# Mutational analysis of an antibody Fv against a DUF2158 domain-containing protein

The site on this Paracoccaceae protein posed a mixed chemical problem: a binder had to cover exposed proline and leucine side chains while accommodating arginines, histidines and scattered acids. Nothing was assayed, and all structures and binding effects are model predictions.

Target: MAQIVGKDLVMRRHGMTVHLRYDVDGTVEVKAPLLDGVGRWVLVGDSLCMTLTEGPRRGETCHVFEDIGGGGYKNSEGQILRQR

Starting Fv: VH: EVQLVESGGGLVQPGGSLRLSCAASGYTLSDYATHWVRQAPGKGLEWVGMILPYYDATRFNPNFKDRFTISADTSKNTAYLQMNSLRAEDTAVYYCATIVRLLDALDYWGQGTLVTVSS VL: DIQMTQSPSSLSASVGDRVTITCKSSQSISDRYFDKDLLAWYQQKPGKAPKLLIYWADELDSGVPSRFSGSGSGTDFTLTISSLQPEDFATYYCQQMSLGTLTFGQGTKVEIK

Predicted structure:
Amino acid sequence: MAQIVGKDLVMRRHGMTVHLRYDVDGTVEVKAPLLDGVGRWVLVGDSLCMTLTEGPRRGETCHVFEDIGGGGYKNSEGQILRQR
Amino acid sequence: EVQLVESGGGLVQPGGSLRLSCAASGYTLSDYATHWVRQAPGKGLEWVGMILPYYDATRFNPNFKDRFTISADTSKNTAYLQMNSLRAEDTAVYYCATIVRLLDALDYWGQGTLVTVSS
Amino acid sequence: DIQMTQSPSSLSASVGDRVTITCKSSQSISDRYFDKDLLAWYQQKPGKAPKLLIYWADELDSGVPSRFSGSGSGTDFTLTISSLQPEDFATYYCQQMSLGTLTFGQGTKVEIK
Repeated sequence: MAQIVGKDLVMRRHGMTVHLRYDVDGTVEVKAPLLDGVGRWVLVGDSLCMTLTEGPRRGETCHVFEDIGGGGYKNSEGQILRQR
Repeated sequence: EVQLVESGGGLVQPGGSLRLSCAASGYTLSDYATHWVRQAPGKGLEWVGMILPYYDATRFNPNFKDRFTISADTSKNTAYLQMNSLRAEDTAVYYCATIVRLLDALDYWGQGTLVTVSS
Repeated sequence: DIQMTQSPSSLSASVGDRVTITCKSSQSISDRYFDKDLLAWYQQKPGKAPKLLIYWADELDSGVPSRFSGSGSGTDFTLTISSLQPEDFATYYCQQMSLGTLTFGQGTKVEIK
């Protein structure tokens, strides 16, 4: 089980504060001021792969997350996420 | 240095069309939302809509969705506002603006371009 | 639709006065995911583009004089100028950026006596 599952994560991206949560039930939620998304995730190897069923991007997005200490994580695109 | 420059304003007849450009420099436009905001003479600010090219996402003030479209050409680092079926009440200064500093607010604005819809 | 109503529509004040402008949202703009309400204040002088003053309801943008402050949450927000200066002659707008829309208040014109 990836260590970020069940955690409320916050990052800043695209000029916005973005909240991200991968839930244990296989759902994923993305919240941003003008752009929200809801979808599903699966674990493929070490990658969490999400597909938004509602929101701006419809394709599958896969990330590996690295624990960087202090409640922080780094995804495979180099974005820093912090547990809320 | 972040800069936004609008162009393409001018005089147009009712029922006509006009495309405004928002040329961005100092950042990669496709990574950030570009907003269009207008201001009729002597009136307040009115949000027209936005595009975030990274997600191929657009959002509109419902009052404009049917007549206006927003696009971007990432190779030119430029966003566009296409206005069709123009009416006298569309006369305004049109600004583009962006959110770059992660402030959740419009932190950079262009100088504006005037659109006049008149016979 | 979220409506943003500013009060007053205009005011006249002397240099040194404390000025208060209110902004009321037709519905709460608070969200459980954001620590701060996404409410901004802008200053606009004639012939110029708006300039950001305050974001997240109460955070001053870089370079904004400390006489400006913001407060409030939910539906009721306030911009305060603690000691009005001649360069503060302008129109002020509040703006919310909640899900799906971005809405400005109608503006408040501040005139120096």

Numbering is sequential along each chain, and residues without a heavy-chain or light-chain label belong to the target. Each variant was built on and compared with the reference, the best design up to that point.

## Heavy-chain V100S

Once heavy-chain V100S was made, the predicted interaction was about as strong as in the reference. The CDR-H3 valine had only grazed Gly15, and serine made no steady contact. The pose shifted, trading contacts at Arg13 and His14 for others at Leu35 and Arg58. The mutation was not retained.

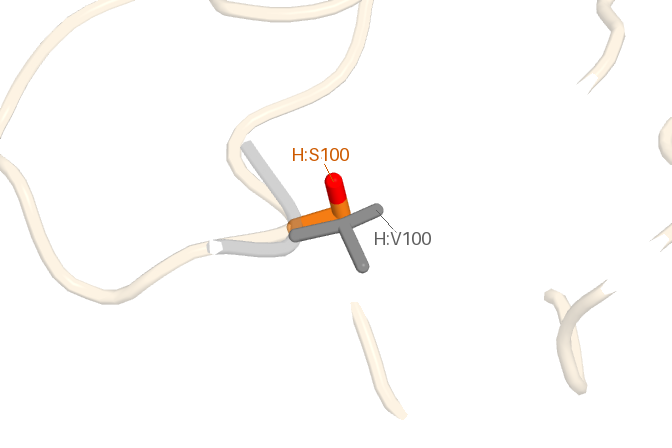
Heavy-chain V100S, with no target residue close enough to draw; close-ups show old side chains gray, new ones orange and target residues blue. In every panel, a dashed line is a polar contact in that particular model; the text counts only contacts that most of the models share.

## Light-chain Y33F and M97E

Computed scoring placed light-chain Y33F with M97E far below the reference. The CDR-L1 tyrosine had hydrogen-bonded to Glu29, and the CDR-L3 methionine had rested against Pro33 and Leu34. No reliable pose emerged. Placing a carboxylate against that nonpolar patch was plausibly costly, although the mutations were not separated.

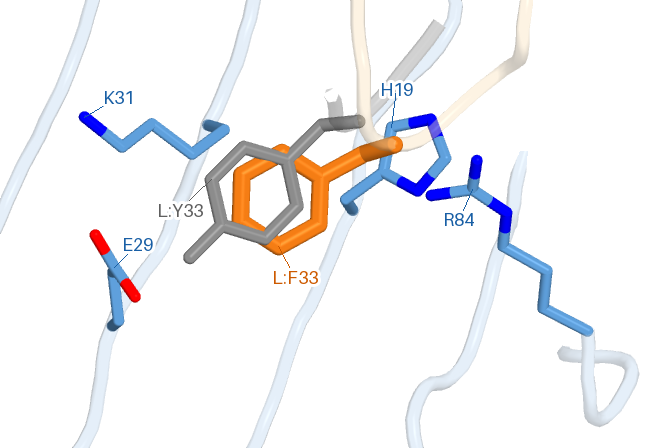
Light-chain Y33F, overlaid on the earlier pose, with His19, Glu29, Lys31 and Arg84.

## Heavy-chain L52T and V100A

The predicted interface for heavy-chain L52T with V100A was worse than that of the reference. The CDR-H2 leucine had contacted His14 and Leu35, and the variant could not be placed confidently. Since the marginal valine had already tolerated serine, the smaller, more polar threonine was the likelier cause.

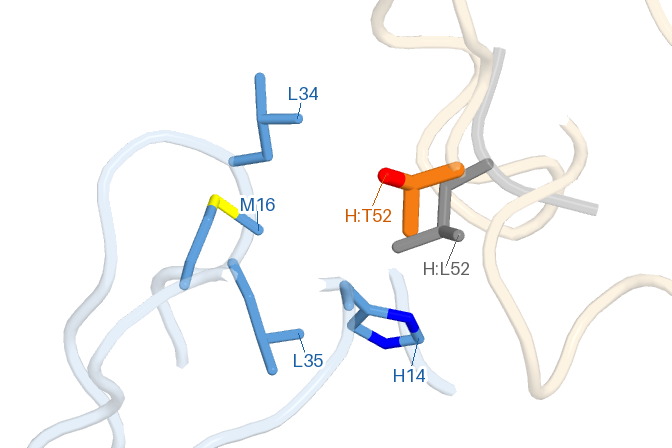
Heavy-chain L52T with His14, Met16, Leu34 and Leu35.

## Heavy-chain Y55R

Introducing heavy-chain Y55R sharply decreased predicted affinity. This CDR-H2 tyrosine had hydrogen-bonded to His14 and lain against His14, Pro56 and Arg57. The variant's pose was uncertain, but arginine presumably sacrificed ring packing while bringing positive charge to an already basic loop.

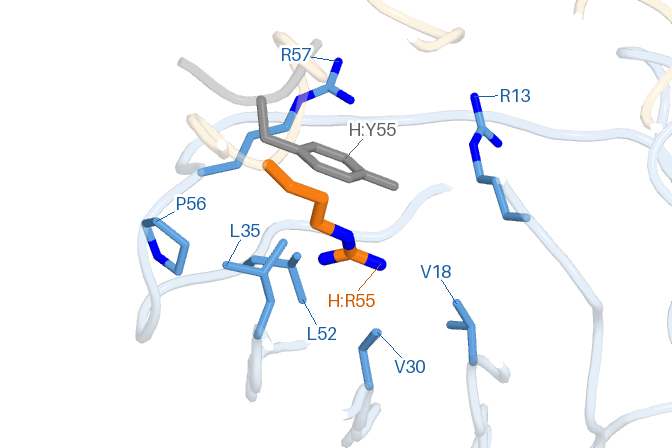
Heavy-chain Y55R with Arg13, Leu35, Pro56 and Arg57.

## Heavy-chain Y54L and light-chain Y33F

Once heavy-chain Y54L and light-chain Y33F were made, the predicted interaction was weakened. The CDR-H2 tyrosine had covered Arg13 and His14 and hydrogen-bonded to Arg13 and Glu77, while the light-chain tyrosine had bonded to Glu29. Both hydroxyls were removed, and without a dependable pose neither loss could be singled out.

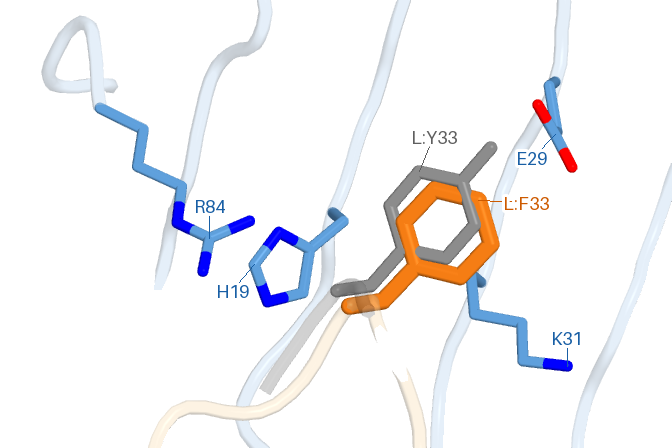
Light-chain Y33F with His19, Glu29, Lys31 and Arg84.

## Heavy-chain D104T

Computed scoring put heavy-chain D104T far below the reference. The CDR-H3 aspartate had contacted Met16 and hydrogen-bonded to both the backbone and side chain of Thr17. No convincing pose was found. Threonine, neutral and branched near the backbone, probably could not reproduce the carboxylate's paired bonds.

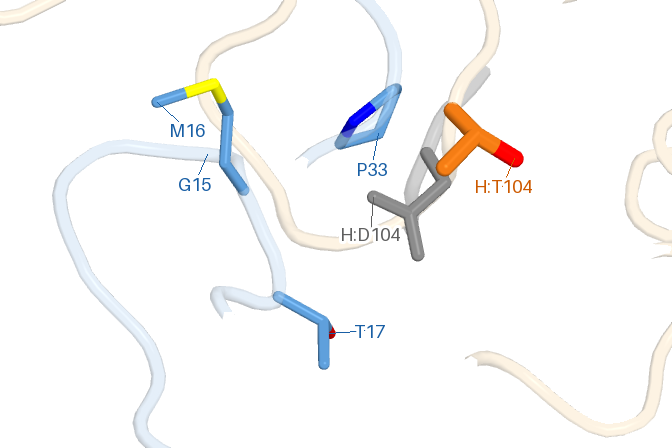
Heavy-chain D104T with Gly15, Met16, Thr17 and Pro33.

## Heavy-chain L102N

The predicted interface for heavy-chain L102N was better than that of the reference. Asparagine kept the CDR-H3 leucine's contacts with Arg12 and Gly15 and added a hydrogen bond to the Gly15 backbone. A similarly sized amide evidently suited the exposed main chain at this glycine. The variant became the reference.

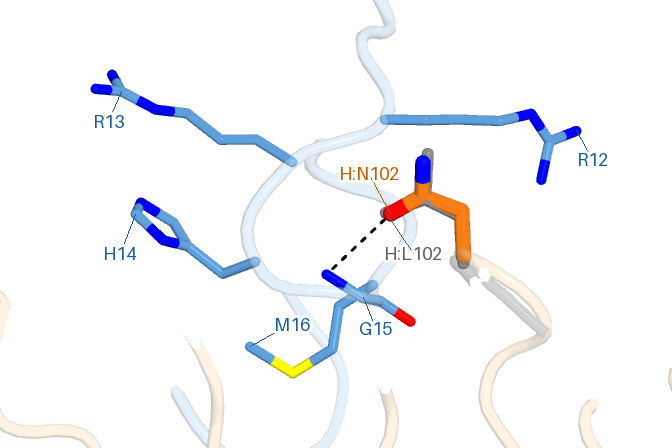
Heavy-chain L102N with Arg12, His14 and Gly15.

## Heavy-chain Y55E and light-chain L102A

Introducing heavy-chain Y55E with light-chain L102A decreased predicted affinity. In a shifted pose, glutamate touched Leu35 and Pro56 but lost the tyrosine's His14 and Arg57 contacts and formed no salt bridge. The CDR-L3 alanine gave up a slight contact with Leu34. New salt bridges to Arg12 elsewhere apparently did not compensate.

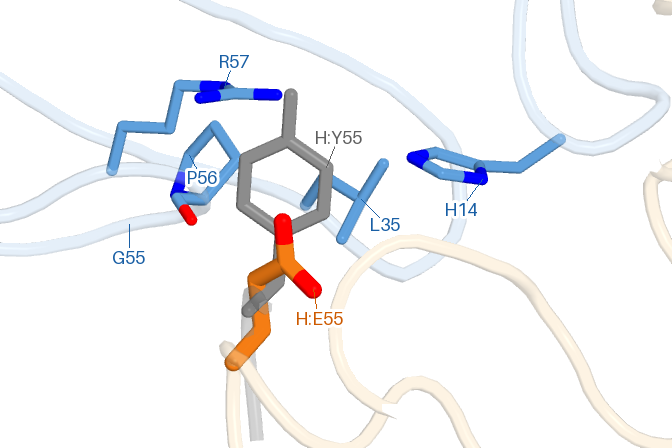
Heavy-chain Y55E, with the old binder overlaid on the new pose, near His14, Leu35, Pro56 and Arg57.

## Heavy-chain A57P and light-chain Y33F

Once heavy-chain A57P and light-chain Y33F were made, the predicted interaction was severely undermined. The alanine had only brushed Leu35 and Pro56, and the tyrosine had still bonded to Glu29. The pose was unresolved. Proline may have distorted CDR-H2, but its effect could not be separated from the loss of the hydroxyl.

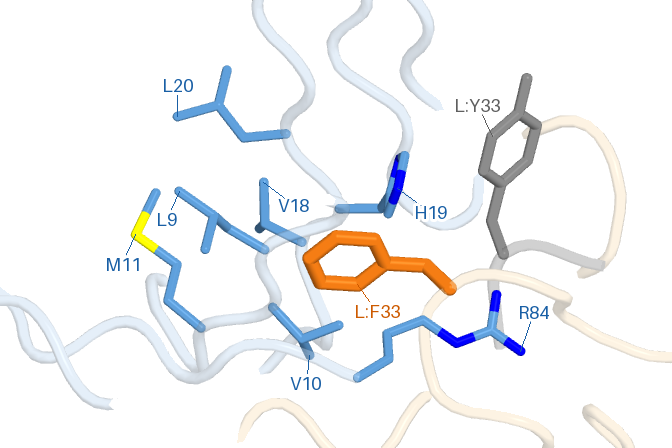
Light-chain Y33F, overlaid on the earlier pose, near Val10, His19 and Arg84.

## Heavy-chain Y54S and light-chain F34V

Computed scoring ranked heavy-chain Y54S with light-chain F34V below the reference. Serine lost the bonds to Arg13 and Glu77 and scarcely reached His14. In CDR-L1, phenylalanine had spanned Thr17, Lys31, Ala32 and Pro33, whereas valine reached only Thr17. Both smaller residues covered less surface, so either could have contributed.

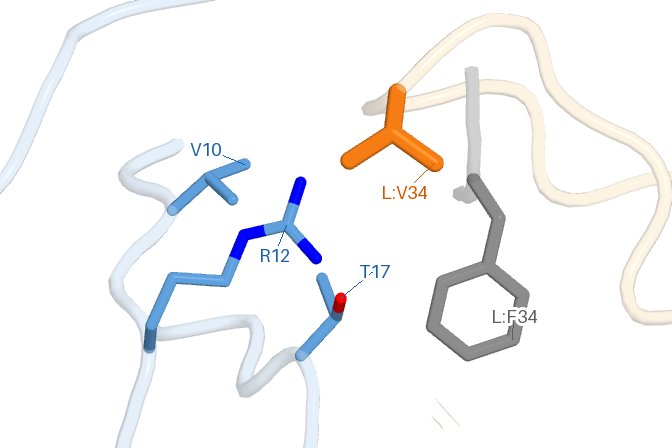
Light-chain F34V, with the old binder overlaid on the new pose, near Val10, Arg12 and Thr17.

## Light-chain G100K

The predicted interface for light-chain G100K was better than that of the reference. The CDR-L3 glycine had lightly touched Leu34, and lysine also approached Asp36. Light-chain Leu102 gained packing against Leu34, while heavy-chain Met50 lost it at Leu35. Attraction to Asp36 may have helped, although these faint contacts did not fully explain the gain. The variant became the reference.

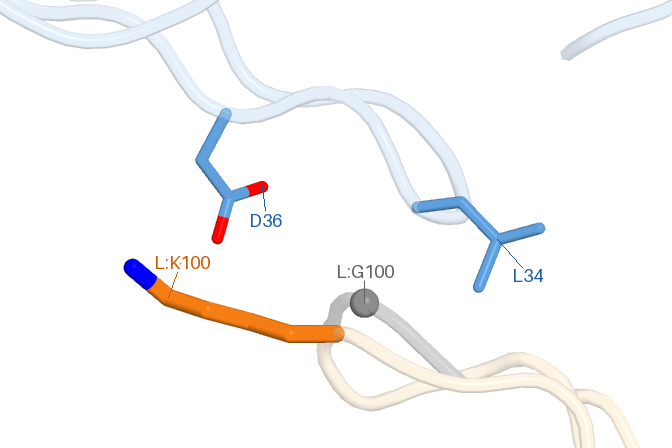
Light-chain G100K with Leu34 and Asp36.

## Heavy-chain Y55F and L106F

Introducing heavy-chain Y55F with L106F increased predicted affinity. Heavy-chain Phe55 lost the hydrogen bond to His14 but kept the His14 and Pro56 packing, adding contact with Leu35 and a backbone bond to Arg57. Neither residue at heavy-chain position 106, in CDR-H3, steadily touched the target.

Elsewhere, light-chain Asp35 gained a salt bridge to Arg12 and light-chain Leu99 a backbone bond to Leu34, while heavy-chain Tyr54 lost Arg13 packing and its Glu77 bond. Given the arginine and glutamate results, heavy-chain position 55 appeared to favor an uncharged ring, though L106F could have acted indirectly. Both mutations entered the reference.

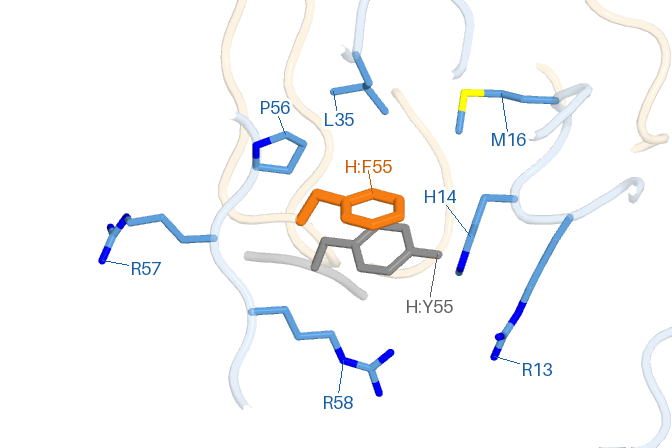
Heavy-chain Y55F with His14, Leu35, Pro56 and Arg57.

## Light-chain Y33R

Once light-chain Y33R was made, the predicted interaction was weakened. Arginine preserved the tyrosine's packing against His19 and Lys31 and formed a salt bridge with Glu29, but its charge lay close to Lys31. Repulsion, perhaps with the loss of the ring, seemed to outweigh the new ion pair.

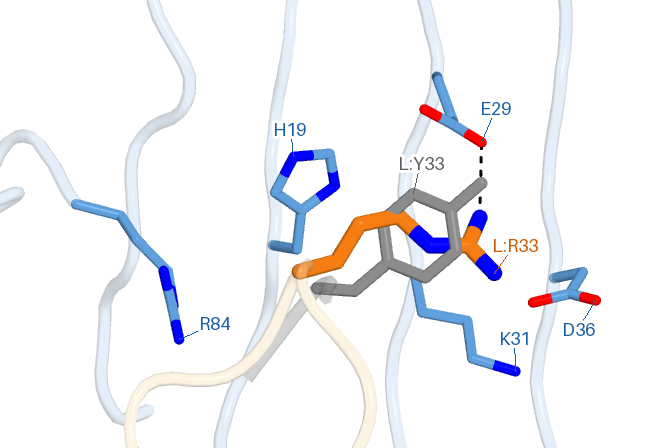
Light-chain Y33R with His19, Glu29 and Lys31.

## Heavy-chain D31L and R59N

Computed scoring placed heavy-chain D31L with R59N far below the reference. The CDR-H1 leucine kept the aspartate's backbone bond to His14, and the CDR-H2 asparagine, like the arginine, bonded to the Leu34 backbone. The contacts therefore did not explain the decline.

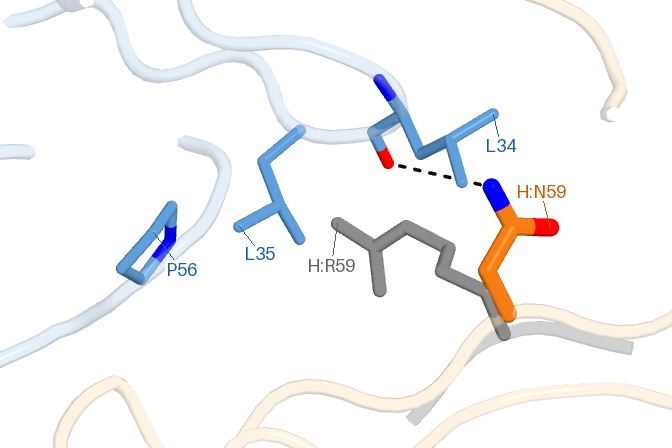
Heavy-chain R59N with Leu34, Leu35 and Pro56.

## Light-chain F34L and L99M

The predicted interface for light-chain F34L with L99M was far worse than that of the reference. Leucine kept Thr17 packing and a backbone bond to Arg84 but lost the ring's contacts with Lys31, Ala32 and Pro33. The CDR-L3 methionine retained its predecessor's Lys31 and Leu34 contacts and added Ala32. As with valine, the missing ring was the likelier cause, though it was not tested alone.

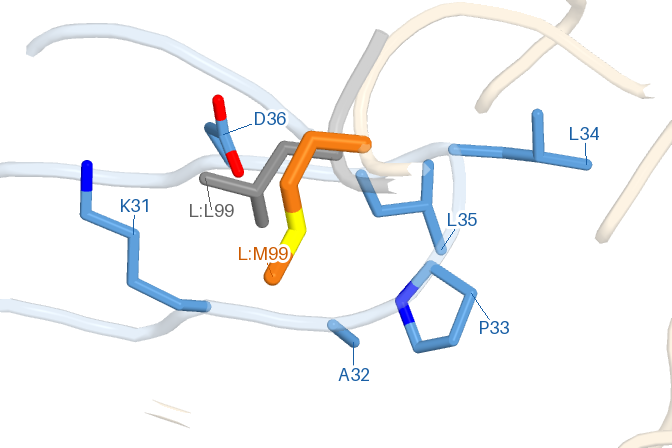
Light-chain L99M with Lys31, Ala32, Pro33 and Leu34.

## Heavy-chain Y54Q

Introducing heavy-chain Y54Q decreased predicted affinity. In this reference, tyrosine lay against His14 and Arg58 and hydrogen-bonded to Arg58. Glutamine made only a hydrogen bond to His14, and neighboring heavy-chain Phe55 lost contact with Leu35. Together with the leucine and serine variants, this suggested a need for tyrosine's broad ring and polar tip.

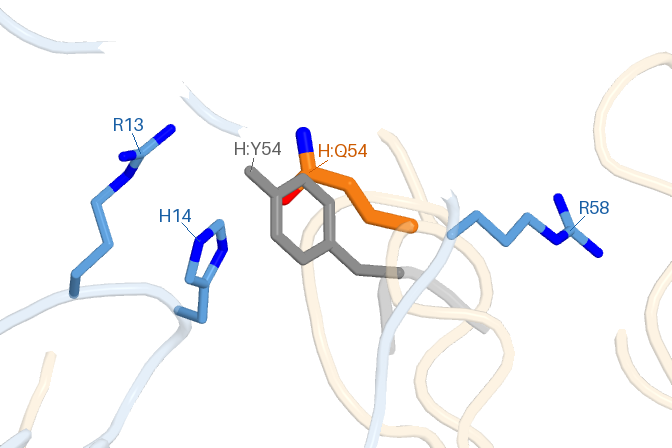
Heavy-chain Y54Q with Arg13, His14 and Arg58.

## Light-chain Y33F

Once light-chain Y33F was made alone, the predicted interaction was essentially preserved, and the reference was kept. Both rings contacted His19 and Lys31, and the tyrosine no longer bonded to Glu29. The hydroxyl thus seemed dispensable here, although it may have mattered in earlier references that had this bond.

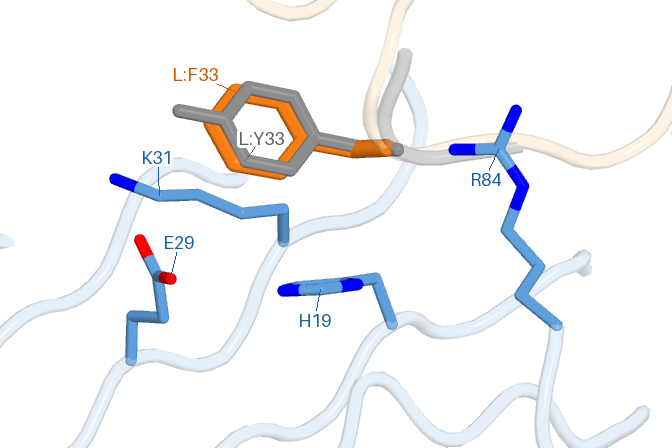
Light-chain Y33F with His19, Glu29, Lys31 and Arg84.

## Best design

The best design carried heavy-chain Y55F, L102N and L106F with light-chain G100K, whose lysine formed a salt bridge with Asp36 in the final model. Its predicted binding was far better than that of the starting Fv, with moderate confidence in the modelled interface.

Final Fv: VH: EVQLVESGGGLVQPGGSLRLSCAASGYTLSDYATHWVRQAPGKGLEWVGMILPYFDATRFNPNFKDRFTISADTSKNTAYLQMNSLRAEDTAVYYCATIVRNLDAFDYWGQGTLVTVSS VL: DIQMTQSPSSLSASVGDRVTITCKSSQSISDRYFDKDLLAWYQQKPGKAPKLLIYWADELDSGVPSRFSGSGSGTDFTLTISSLQPEDFATYYCQQMSLKTLTFGQGTKVEIK

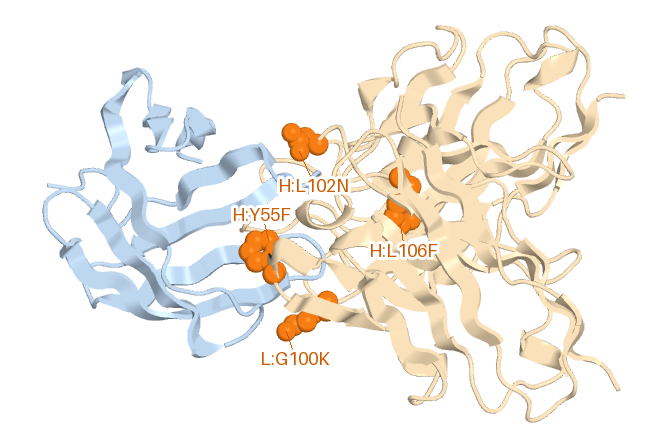
The final complex, with the target pale blue, the binder pale orange and side chains that differ from the start as orange spheres.

## What the predictions favored

Along the target's Gly15–Thr17 stretch, the predictions favored compact hydrogen-bonding side chains: asparagine at heavy-chain 102 and aspartate at heavy-chain 104. Around His14, Leu35 and the Pro56–Arg58 loop, they favored rings, with tyrosine at heavy-chain 54 and phenylalanine at heavy-chain 55. Light-chain 33 accepted either ring against His19 and Lys31, and lysine suited light-chain 100 near Asp36. Paired mutations suggested, less firmly, keeping light-chain Phe34 and Met97 against Pro33, along with heavy-chain Leu52.

The predictions disfavored replacing these rings with smaller or charged residues, placing arginine beside Lys31 or Arg57, and exchanging heavy-chain Asp104 for threonine. They also weighed against changing heavy-chain Asp31 and Arg59 together, even with their hydrogen bonds intact.